The starting design is a 76-residue helical minibinder that rests against a DUF47 family protein from Gammaproteobacteria, mainly through its third and fourth helices.

Target sequence: MDRLFYSDLLRELVAVAENFSIDDSLREEVEEDFSSIEEVIDICGRRLNVDGVVKNVPEILKELAQANREGDRQKCLNSIAMLRCAIADIASAFSNAMDSMENLVVAIRDDE

Starting design: SRSIRDLMRDAFEGRSPEEASREGIELLKELIARAEEEGDRRKRKAVERILKRVEFAAKEGLDPRELTASAVAAAD

A model of the two together, with the target as the first chain:
């Protein structure tokens, strides 16, 4: 299974932008937004040592599994809420990439 | 100038979850406006992710502090 299809997509989008002489700022936005997808996913797995209390997704998953074994509804709720926030960040990164792709579509369409 | 982490701590400190969310939303909208004015797309998007977490906390009646901590650290 192709785990990096969006890397191939980015490469082709950059090639298109170069081929049609699209403004460098639009190409740079596409590159930045796609790079952000990897950064956000990486951050979800990273232990950020700020004030000694920042949990990563693997730690929260362990807490959720333990809370579920204990039947602790409140801990399950809190863990799921935190995990949902991580998922929302990833979804936002993909949404930003979609927006920069639309800007590219508009630029190509208008540059007849 | 003060880091996003320091600003968020001040916005949250000593407040109920509801008050912290209101103060956090106000601060984050200001930071987004500044990032837009400066043309700093990376900062704008990082701060927007924090804002969405605070808004989720407020909508669901949850405490924004724990829900935002990792996003605040990443934006710093």
């Amino acid at each position: 299974m192709d785990r990096l299809f969006y890397s191939d997509l980015l490469r082709e989008l950059v090639a298109v932008a170069e081929n049609f002489s699209i403004d460098d700022s639009l190409r740079e936005e596409v590159e930045e937004d796609f790079s952000s997808i990897e950064e956000v996913i990486d951050i979800c797995g990273r232990r950020l040592n700020v004030d000694g209390v920042v949990k990563n997704v693997p730690e929260i998953l362990k807490e959720l599994a333990q809370a579920n074994r204990e039947g602790d509804r409140q801990k399950c709720l809190n863990s799921i809420a935190m995990l949902r926030c991580a998922i929302a960040d990833i979804a936002s990164a993909f949404s930003n990439a979609m927006d920069s792709m639309e800007n590219l579509v508009v630029a190509i369409r208008d540059d007849e | 100038s003060r880091s996003i982490r320091d600003l968020m701590r001040d916005a949250f400190e000593g407040r109920s979850p509801e008050e912290a969310s209101r103060e956090g939303i106000e601060l984050l909208k200001e930071l987004i406006a500044r990032a837009e004015e400066e043309g700093d797309r990376r900062k704008r998007k990082a701060v927007e992710r924090i804002l969405k977490r605070v808004e989720f906390a407020a909508k669901e009646g949850l405490d924004p502090r724990e829900l935002t901590a990792s996003a605040v650290a990443a934006a710093d």

Along the binder's helix 3, Arg41, Arg42, Lys45 and Arg53 form salt bridges with an acidic stretch of the target comprising Glu29, Glu32, Asp33, Glu39 and Asp89. Further along, the binder's Phe56 and Leu67 lie on a patch around the target's Ala81 and Cys85. Helix 4 also reaches the target's Ile43, Leu48 and Val50.

All structures and outcomes here are computational predictions, not experimental measurements. Every variant edits the binder and is compared with the current lead, which is initially the starting design.

## Lysine at 41

Problem: What does Arg41→Lys do in helix 3?

Solution: The variant ranks worse and is dropped. Arg41 lies against the target's Glu29 and forms salt bridges with Glu29, Glu32 and Asp33, whereas lysine only grazes Glu32. The charge is unchanged, so the loss probably reflects arginine's longer reach and broad guanidinium group, which can engage several carboxylates at once.

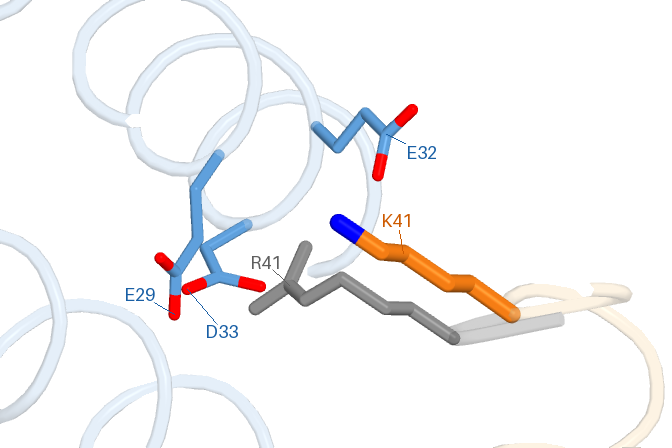
Arg41→Lys beside the target's Glu29, Glu32 and Asp33, with the old side chain gray, the new one orange and target residues blue. Throughout, dashed lines are the polar contacts of just the one model drawn; a bond that most other predictions lack is treated as absent in the text.

## Histidine at 45

Problem: One turn along helix 3, how does Lys45→His fare?

Solution: The calculation favors it, and it becomes the current lead. Lysine pairs with the target's Asp33 and rests on Asn96. Histidine gives up the salt bridge but stays against Asn96 and adds a hydrogen bond to it, while the binder's Arg49 settles onto the target's Ser92. A compact polar ring may suit the neutral amide of Asn96 better than a flexible charged chain does.

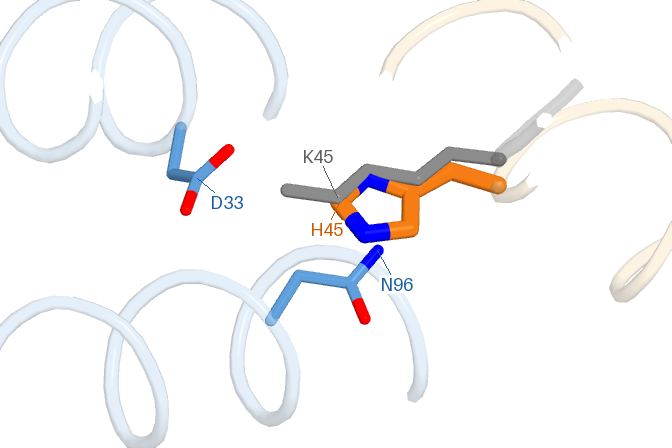
Lys45→His with the target's Asp33 and Asn96.

## Lysine at 53, methionine at 56

Problem: What follows from Arg53→Lys together with Phe56→Met, both in helix 3?

Solution: Computed binding goes down, and neither edit is kept. Lys53 preserves arginine's contacts with the target's Cys85 and Asp89. Met56 still touches the target's Arg84 and Cys85, but both it and the binder's Leu67 lose Ala81. The binder's Arg42 and Arg49 also shed contacts, although its Glu60 gains a salt bridge to Arg84. Removing the flat ring may loosen the packing, but the two edits cannot be judged separately.

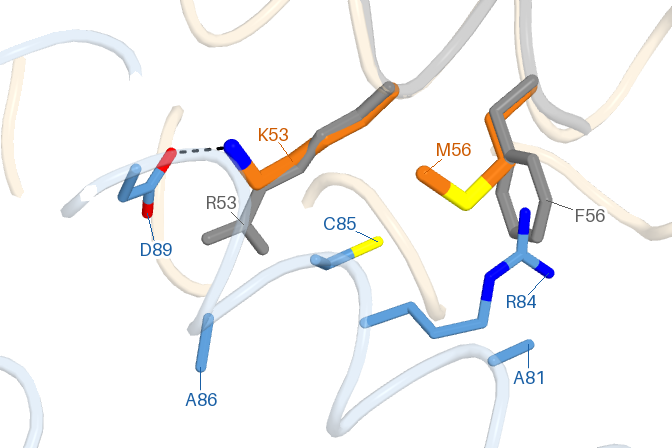
Phe56→Met and Arg53→Lys near the target's Ala81, Arg84, Cys85 and Asp89.

## Lysine at 26, tyrosine at 56

Problem: How does Glu26→Lys in helix 2 combine with Phe56→Tyr?

Solution: The pair ranks better, and both edits pass into the current lead. Position 26 has no lasting contact with the target before or after. Tyrosine covers the target's Ala81, Arg84 and Cys85 just as phenylalanine does, and the salt bridge from the binder's Glu66 to the target's Lys55 reappears. The added hydroxyl might suit a partly exposed site, or Lys26 might help by making the binder more positive toward an acidic target. The contacts do not settle which.

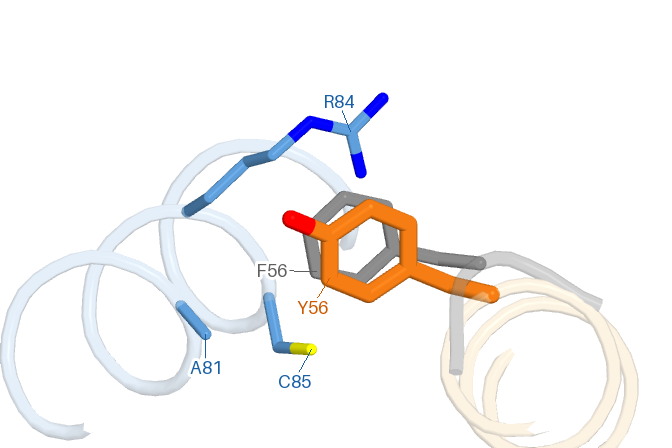
Phe56→Tyr with the target's Ala81, Arg84 and Cys85.

## Leucine at 53, tryptophan at 67

Problem: What happens when Arg53→Leu accompanies Leu67→Trp in helix 4?

Solution: This variant is strongly disfavored by the calculation and is discarded. No reliable binding arrangement is predicted, so the new contacts are unknown. In the current lead both positions touch the target's Cys85, and Arg53 also pairs with Asp89. Leucine offers that carboxylate no polar partner, and tryptophan may be too bulky for its site. Either could be responsible.

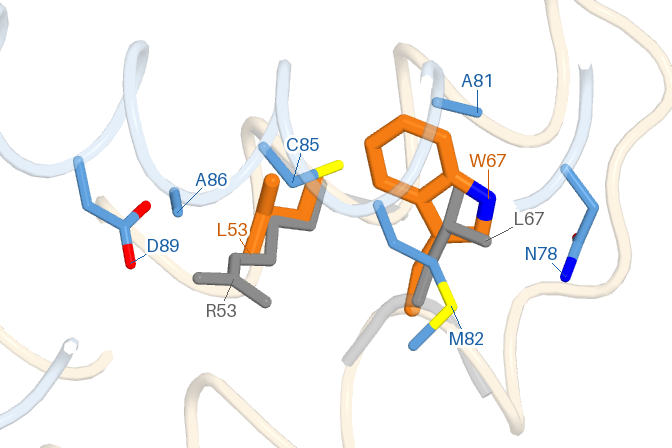
Leu67→Trp and Arg53→Leu, overlaid on the earlier design's pose, near the target's Ala81, Met82, Cys85 and Asp89.

## Tyrosine at 42, leucine at 53

Problem: And if Arg53→Leu is paired with Arg42→Tyr?

Solution: The result ranks far worse, leaving the current lead in place. Again the model cannot place the binder with confidence. Arg42 normally lies on the target's Glu32 and pairs with Glu39, so these edits remove positive charges facing both Glu39 and Asp89. Leu53 is shared with the previous variant and is therefore suspect, though it is never tested alone.

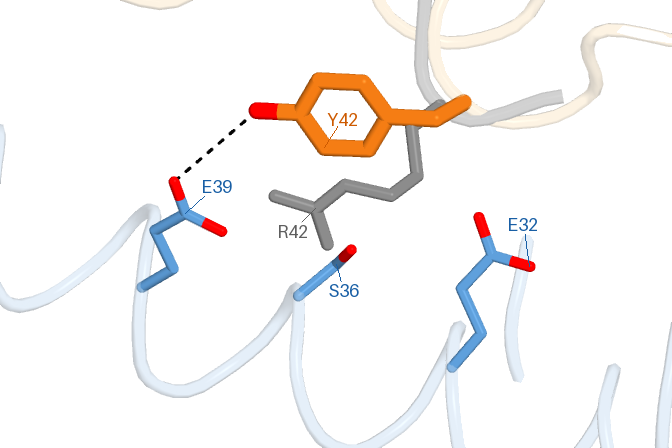
Arg42→Tyr with the target's Glu32, Ser36 and Glu39.

## Phenylalanine at 45, valine at 73

Problem: What is the effect of His45→Phe with Ala73→Val in helix 4?

Solution: The combination is computed to be unfavorable and is not carried forward. Phenylalanine keeps a ring against the target's Asn96 but cannot make histidine's hydrogen bond. Valine touches the target's Val50 as well as Leu48, which alanine already reaches. The lost polar contact may outweigh the added packing, or the branched valine may sit poorly in a helix.

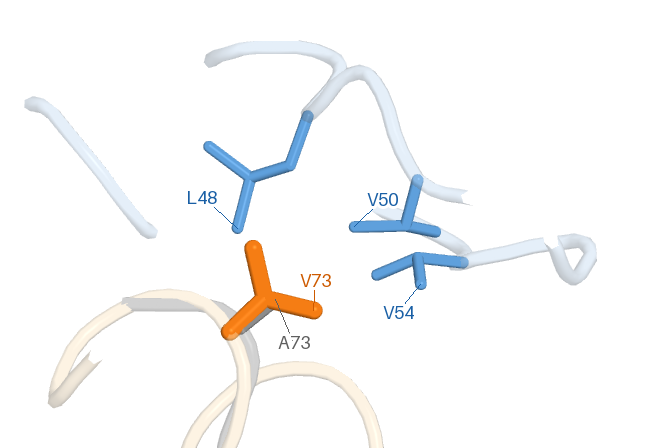
Ala73→Val with the target's Leu48, Val50 and Val54.

## Histidine at 9, asparagine at 45

Problem: How does the binder respond to Arg9→His in helix 1 plus His45→Asn?

Solution: Computed binding falls sharply, so both edits are left behind. In the current lead Arg9 forms a salt bridge with the target's Asp51, while the shorter, mostly neutral histidine finds no stable partner. Asn45 merely brushes the target's Asp33 and Asn96. The binder's Arg49 also leaves the target's Ser92, and its Glu66 parts from Lys55. With contacts lost at both edited sites, neither edit can take all the blame.

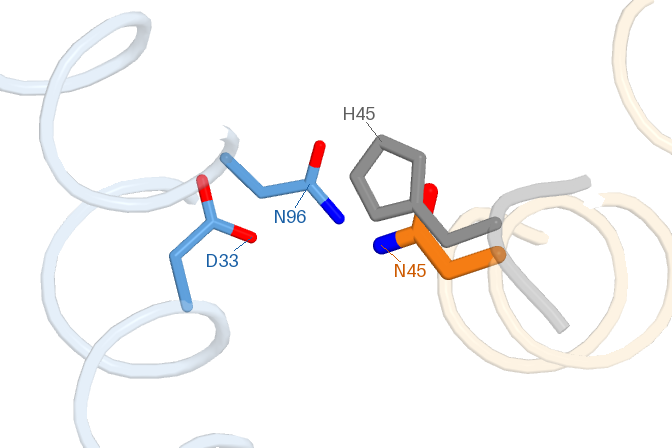
His45→Asn with the target's Asp33 and Asn96.

## Asparagine at 53

Problem: What does Arg53→Asn do by itself?

Solution: The ranking is essentially unchanged, and the current lead keeps its arginine. Asparagine still rests on the target's Cys85 and replaces the salt bridge to Asp89 with a hydrogen bond. The binder's Lys52 loses its hydrogen bond to the target's Ser92. Position 53 apparently does not need a positive charge when a suitable neutral group can meet Asp89.

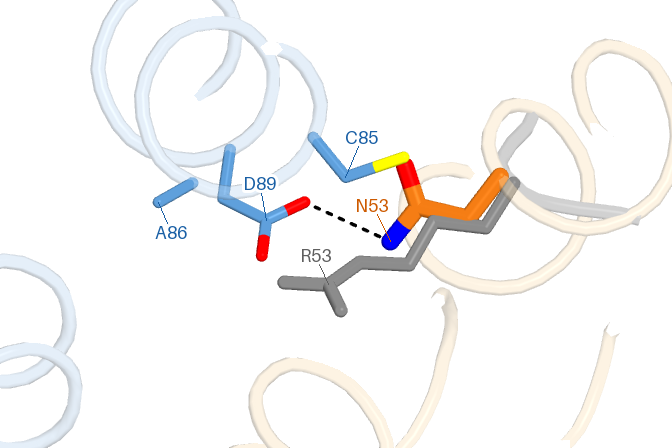
Arg53→Asn with the target's Cys85, Ala86 and Asp89.

## Threonine at 16, arginine at 45

Problem: Where does Ser16→Thr, in a loop, leave the design when joined by His45→Arg?

Solution: It ranks much worse, and the variant is set aside. Neither residue at 16 holds a contact with the target. Arg45 retains the packing and hydrogen bond with the target's Asn96 and adds a salt bridge to Asp33, while the binder's Arg49 slips off the target's Ser92. These contacts do not explain so large a drop. Crowding among the binder's arginines or a disturbed loop are possible causes.

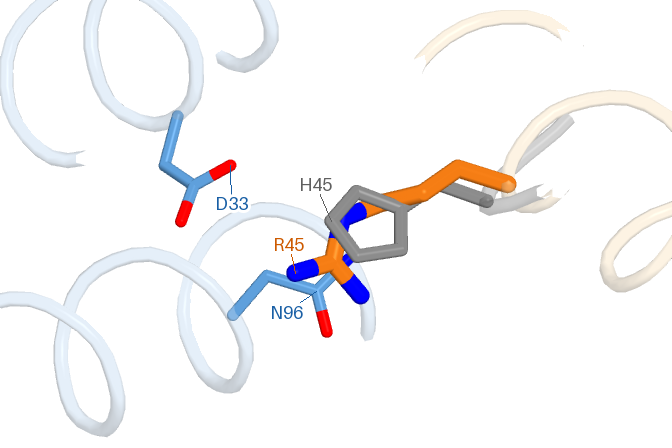
His45→Arg with the target's Asp33 and Asn96.

## Glutamate at 67

Problem: What comes of Leu67→Glu alone?

Solution: The edit is computed to be highly unfavorable and is rejected. The prediction yields no dependable placement of the binder. Leu67 sits on the target's Cys85, in a largely nonpolar patch that includes Ala81 and Met82. A carboxylate there would probably lose its surrounding water without finding a compensating partner.

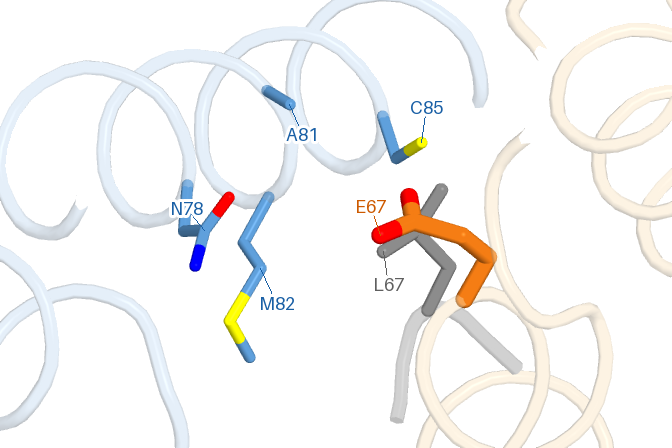
Leu67→Glu with the target's Asn78, Ala81, Met82 and Cys85.

## Lysines at 53 and 74

Problem: How does Arg53→Lys fare alongside Ala74→Lys in helix 4?

Solution: The calculation heavily disfavors the pair, and the current lead stands. Lys53 keeps the contacts with the target's Cys85 and Asp89. Lys74 stays on the target's Ile43 and adds a hydrogen bond to its Asn56, while the binder's Ser70 bonds to the backbone of the target's Lys55. However, the binder's Arg49, Tyr56 and Glu66 lose their respective contacts with Ser92, Cys85 and Lys55. The long side chain at 74 may shift how the helices sit, though its effect is not isolated.

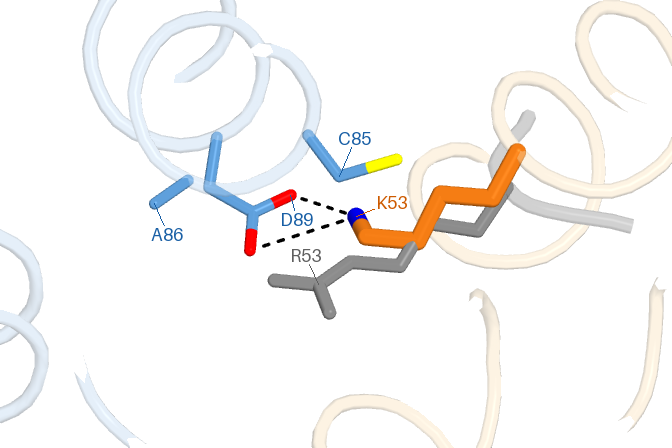
Arg53→Lys with the target's Cys85, Ala86 and Asp89.

## Tyrosine at 5, lysine at 53

Problem: What if Arg53→Lys comes with Arg5→Tyr in helix 1?

Solution: Computed binding declines, and the edits are not retained. Tyr5 lies on the target's Val50 as arginine does, and Lys53 again holds the target's Cys85 and Asp89. The binder's Tyr56 loses Cys85. Every variant containing Lys53 ranks worse and shows thinner packing at position 56. This hints that lysine fits poorly despite its salt bridge, but it always comes with another edit.

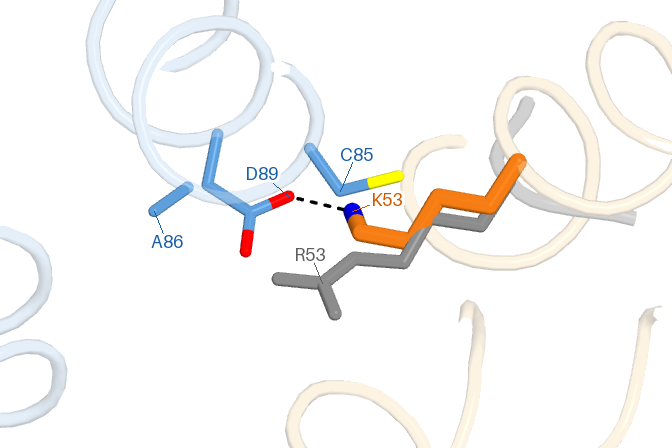
Arg53→Lys beside the target's Cys85, Ala86 and Asp89.

## Asparagine at 53, methionine at 70

Problem: What results from combining Arg53→Asn with Ser70→Met in helix 4?

Solution: Computed binding goes up, making this variant the current lead. Ser70 only skims the target's Leu48, Val54 and Lys55, whereas methionine packs against its Ile43, Cys44 and Ala86. The binder's Ala73 takes over from Ala74 on Ile43. Asn53 behaves as before, touching Cys85 and hydrogen bonding to Asp89, and the binder's Lys52 again lets go of Ser92. Since Asn53 alone makes little difference, the gain most likely comes from Met70, whose flexible nonpolar chain can fill space that serine leaves empty.

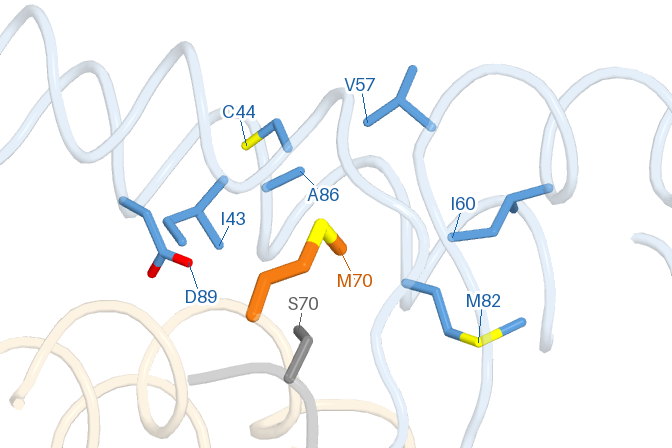
Ser70→Met with the target's Ile43, Cys44, Met82 and Ala86.

## Glutamate at 41

Problem: What does reversing a charge with Arg41→Glu do?

Solution: The variant ranks far below the current lead and is dropped. All of arginine's contacts with the target's Glu29, Glu32 and Asp33 vanish, and the glutamate is probably repelled by that cluster. The binder's Arg49 gains a hydrogen bond to the target's Ser92 and touches Ala93, but this does not compensate. Together with the lysine result, this suggests that both charge and shape matter at 41.

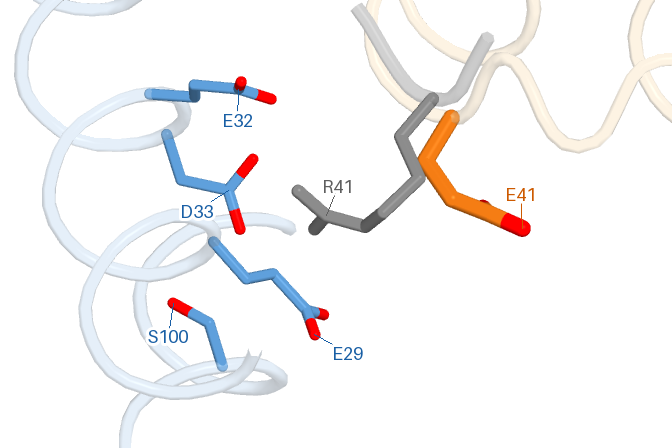
Arg41→Glu with the target's Glu29, Glu32, Asp33 and Ser100.

## Serine at 45, tyrosine at 49

Problem: How do His45→Ser and Arg49→Tyr, a turn apart on helix 3, act together?

Solution: They are strongly disfavored by the calculation, and neither is adopted. Serine hydrogen bonds to the target's Asn96 but lacks the packing that histidine supplies in the current lead. Tyr49 keeps the target's Ser92 and loses Asp89. The binder's Arg41 and Arg42 both lose contacts with the target's Glu32, and its Met70 leaves Ile43. The pair seems to unsettle the interface well beyond the edited sites.

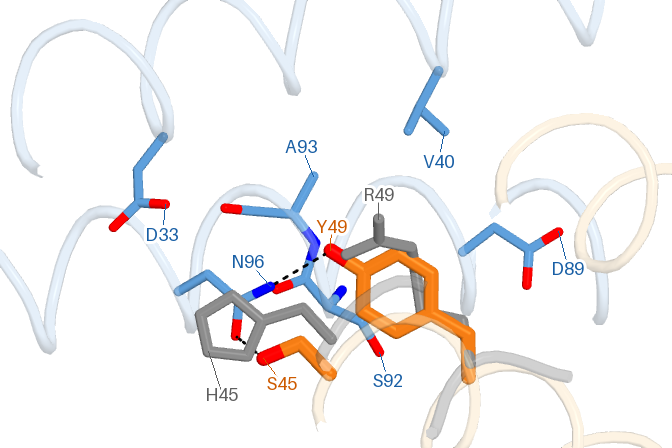
Arg49→Tyr and His45→Ser near the target's Asp33, Asp89, Ser92 and Asn96.

## Leucine at 45

Problem: What is the effect of His45→Leu on its own?

Solution: It ranks worse, so histidine stays. Both side chains rest on the target's Asn96, and histidine shows no hydrogen bond there in the current lead. The binder's Arg49 shifts from the target's Asp89 to Ala93. The contacts explain little, but the variants at 45 are consistent with a preference for a residue that is at once flat, compact and polar.

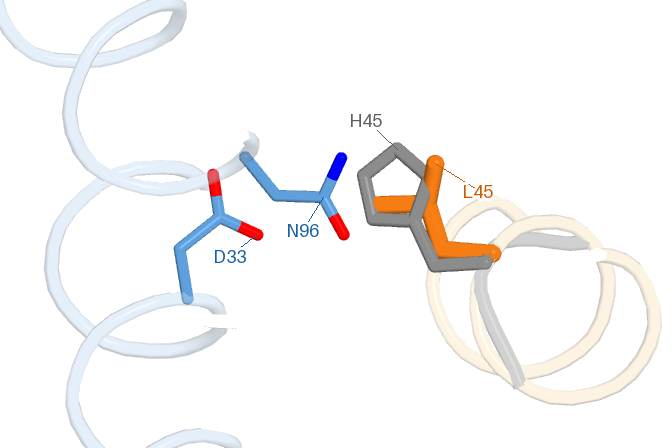
His45→Leu with the target's Asp33 and Asn96.

## What the target wants

The best design overall carries Glu26→Lys, Lys45→His, Arg53→Asn, Phe56→Tyr and Ser70→Met. It ranks far better than the start, and its interface is predicted with confidence.

Final design: SRSIRDLMRDAFEGRSPEEASREGIKLLKELIARAEEEGDRRKRHAVERILKNVEYAAKEGLDPRELTAMAVAAAD

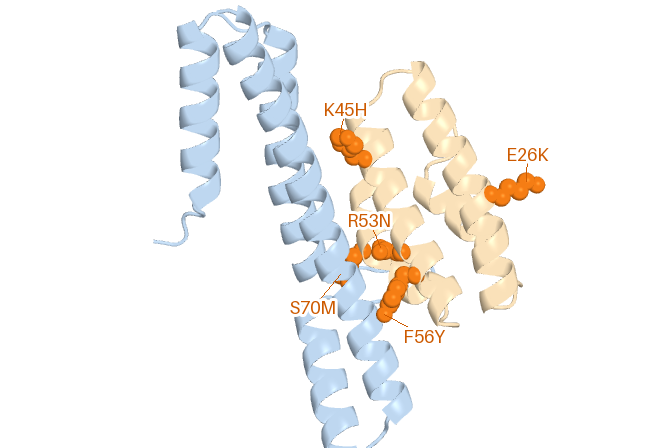
The whole final complex, with the target pale blue, the binder pale orange and side chains that differ from the start as orange spheres.

Against the target's acidic surface, the predictions favor arginine, most clearly at binder position 41, facing Glu29, Glu32 and Asp33. The binder's Arg9, Arg42 and Arg49 meet Asp51, Glu39 and Asp89 respectively, though they are only ever edited in pairs with other positions. Histidine is preferred at 45, against the target's Asn96, and either asparagine or arginine serves at 53, beside Asp89.

On the less polar surface, the predictions favor an aromatic ring at binder position 56 over the target's Ala81, Arg84 and Cys85, leucine at 67 against Ala81, Met82 and Cys85, and methionine at 70 against Ile43, Cys44 and Ala86. The binder's Glu66, bonded to the target's Asn78, and Ala73, resting on Ile43 and Val50, complete this region.

The calculations argue against glutamate at binder positions 41 or 67, lysine at 41 and leucine at 45. Less certainly, because the evidence comes from paired edits, they also disfavor the other replacements tried for His45, leucine or lysine at 53, tryptophan at 67 and lysine at 74.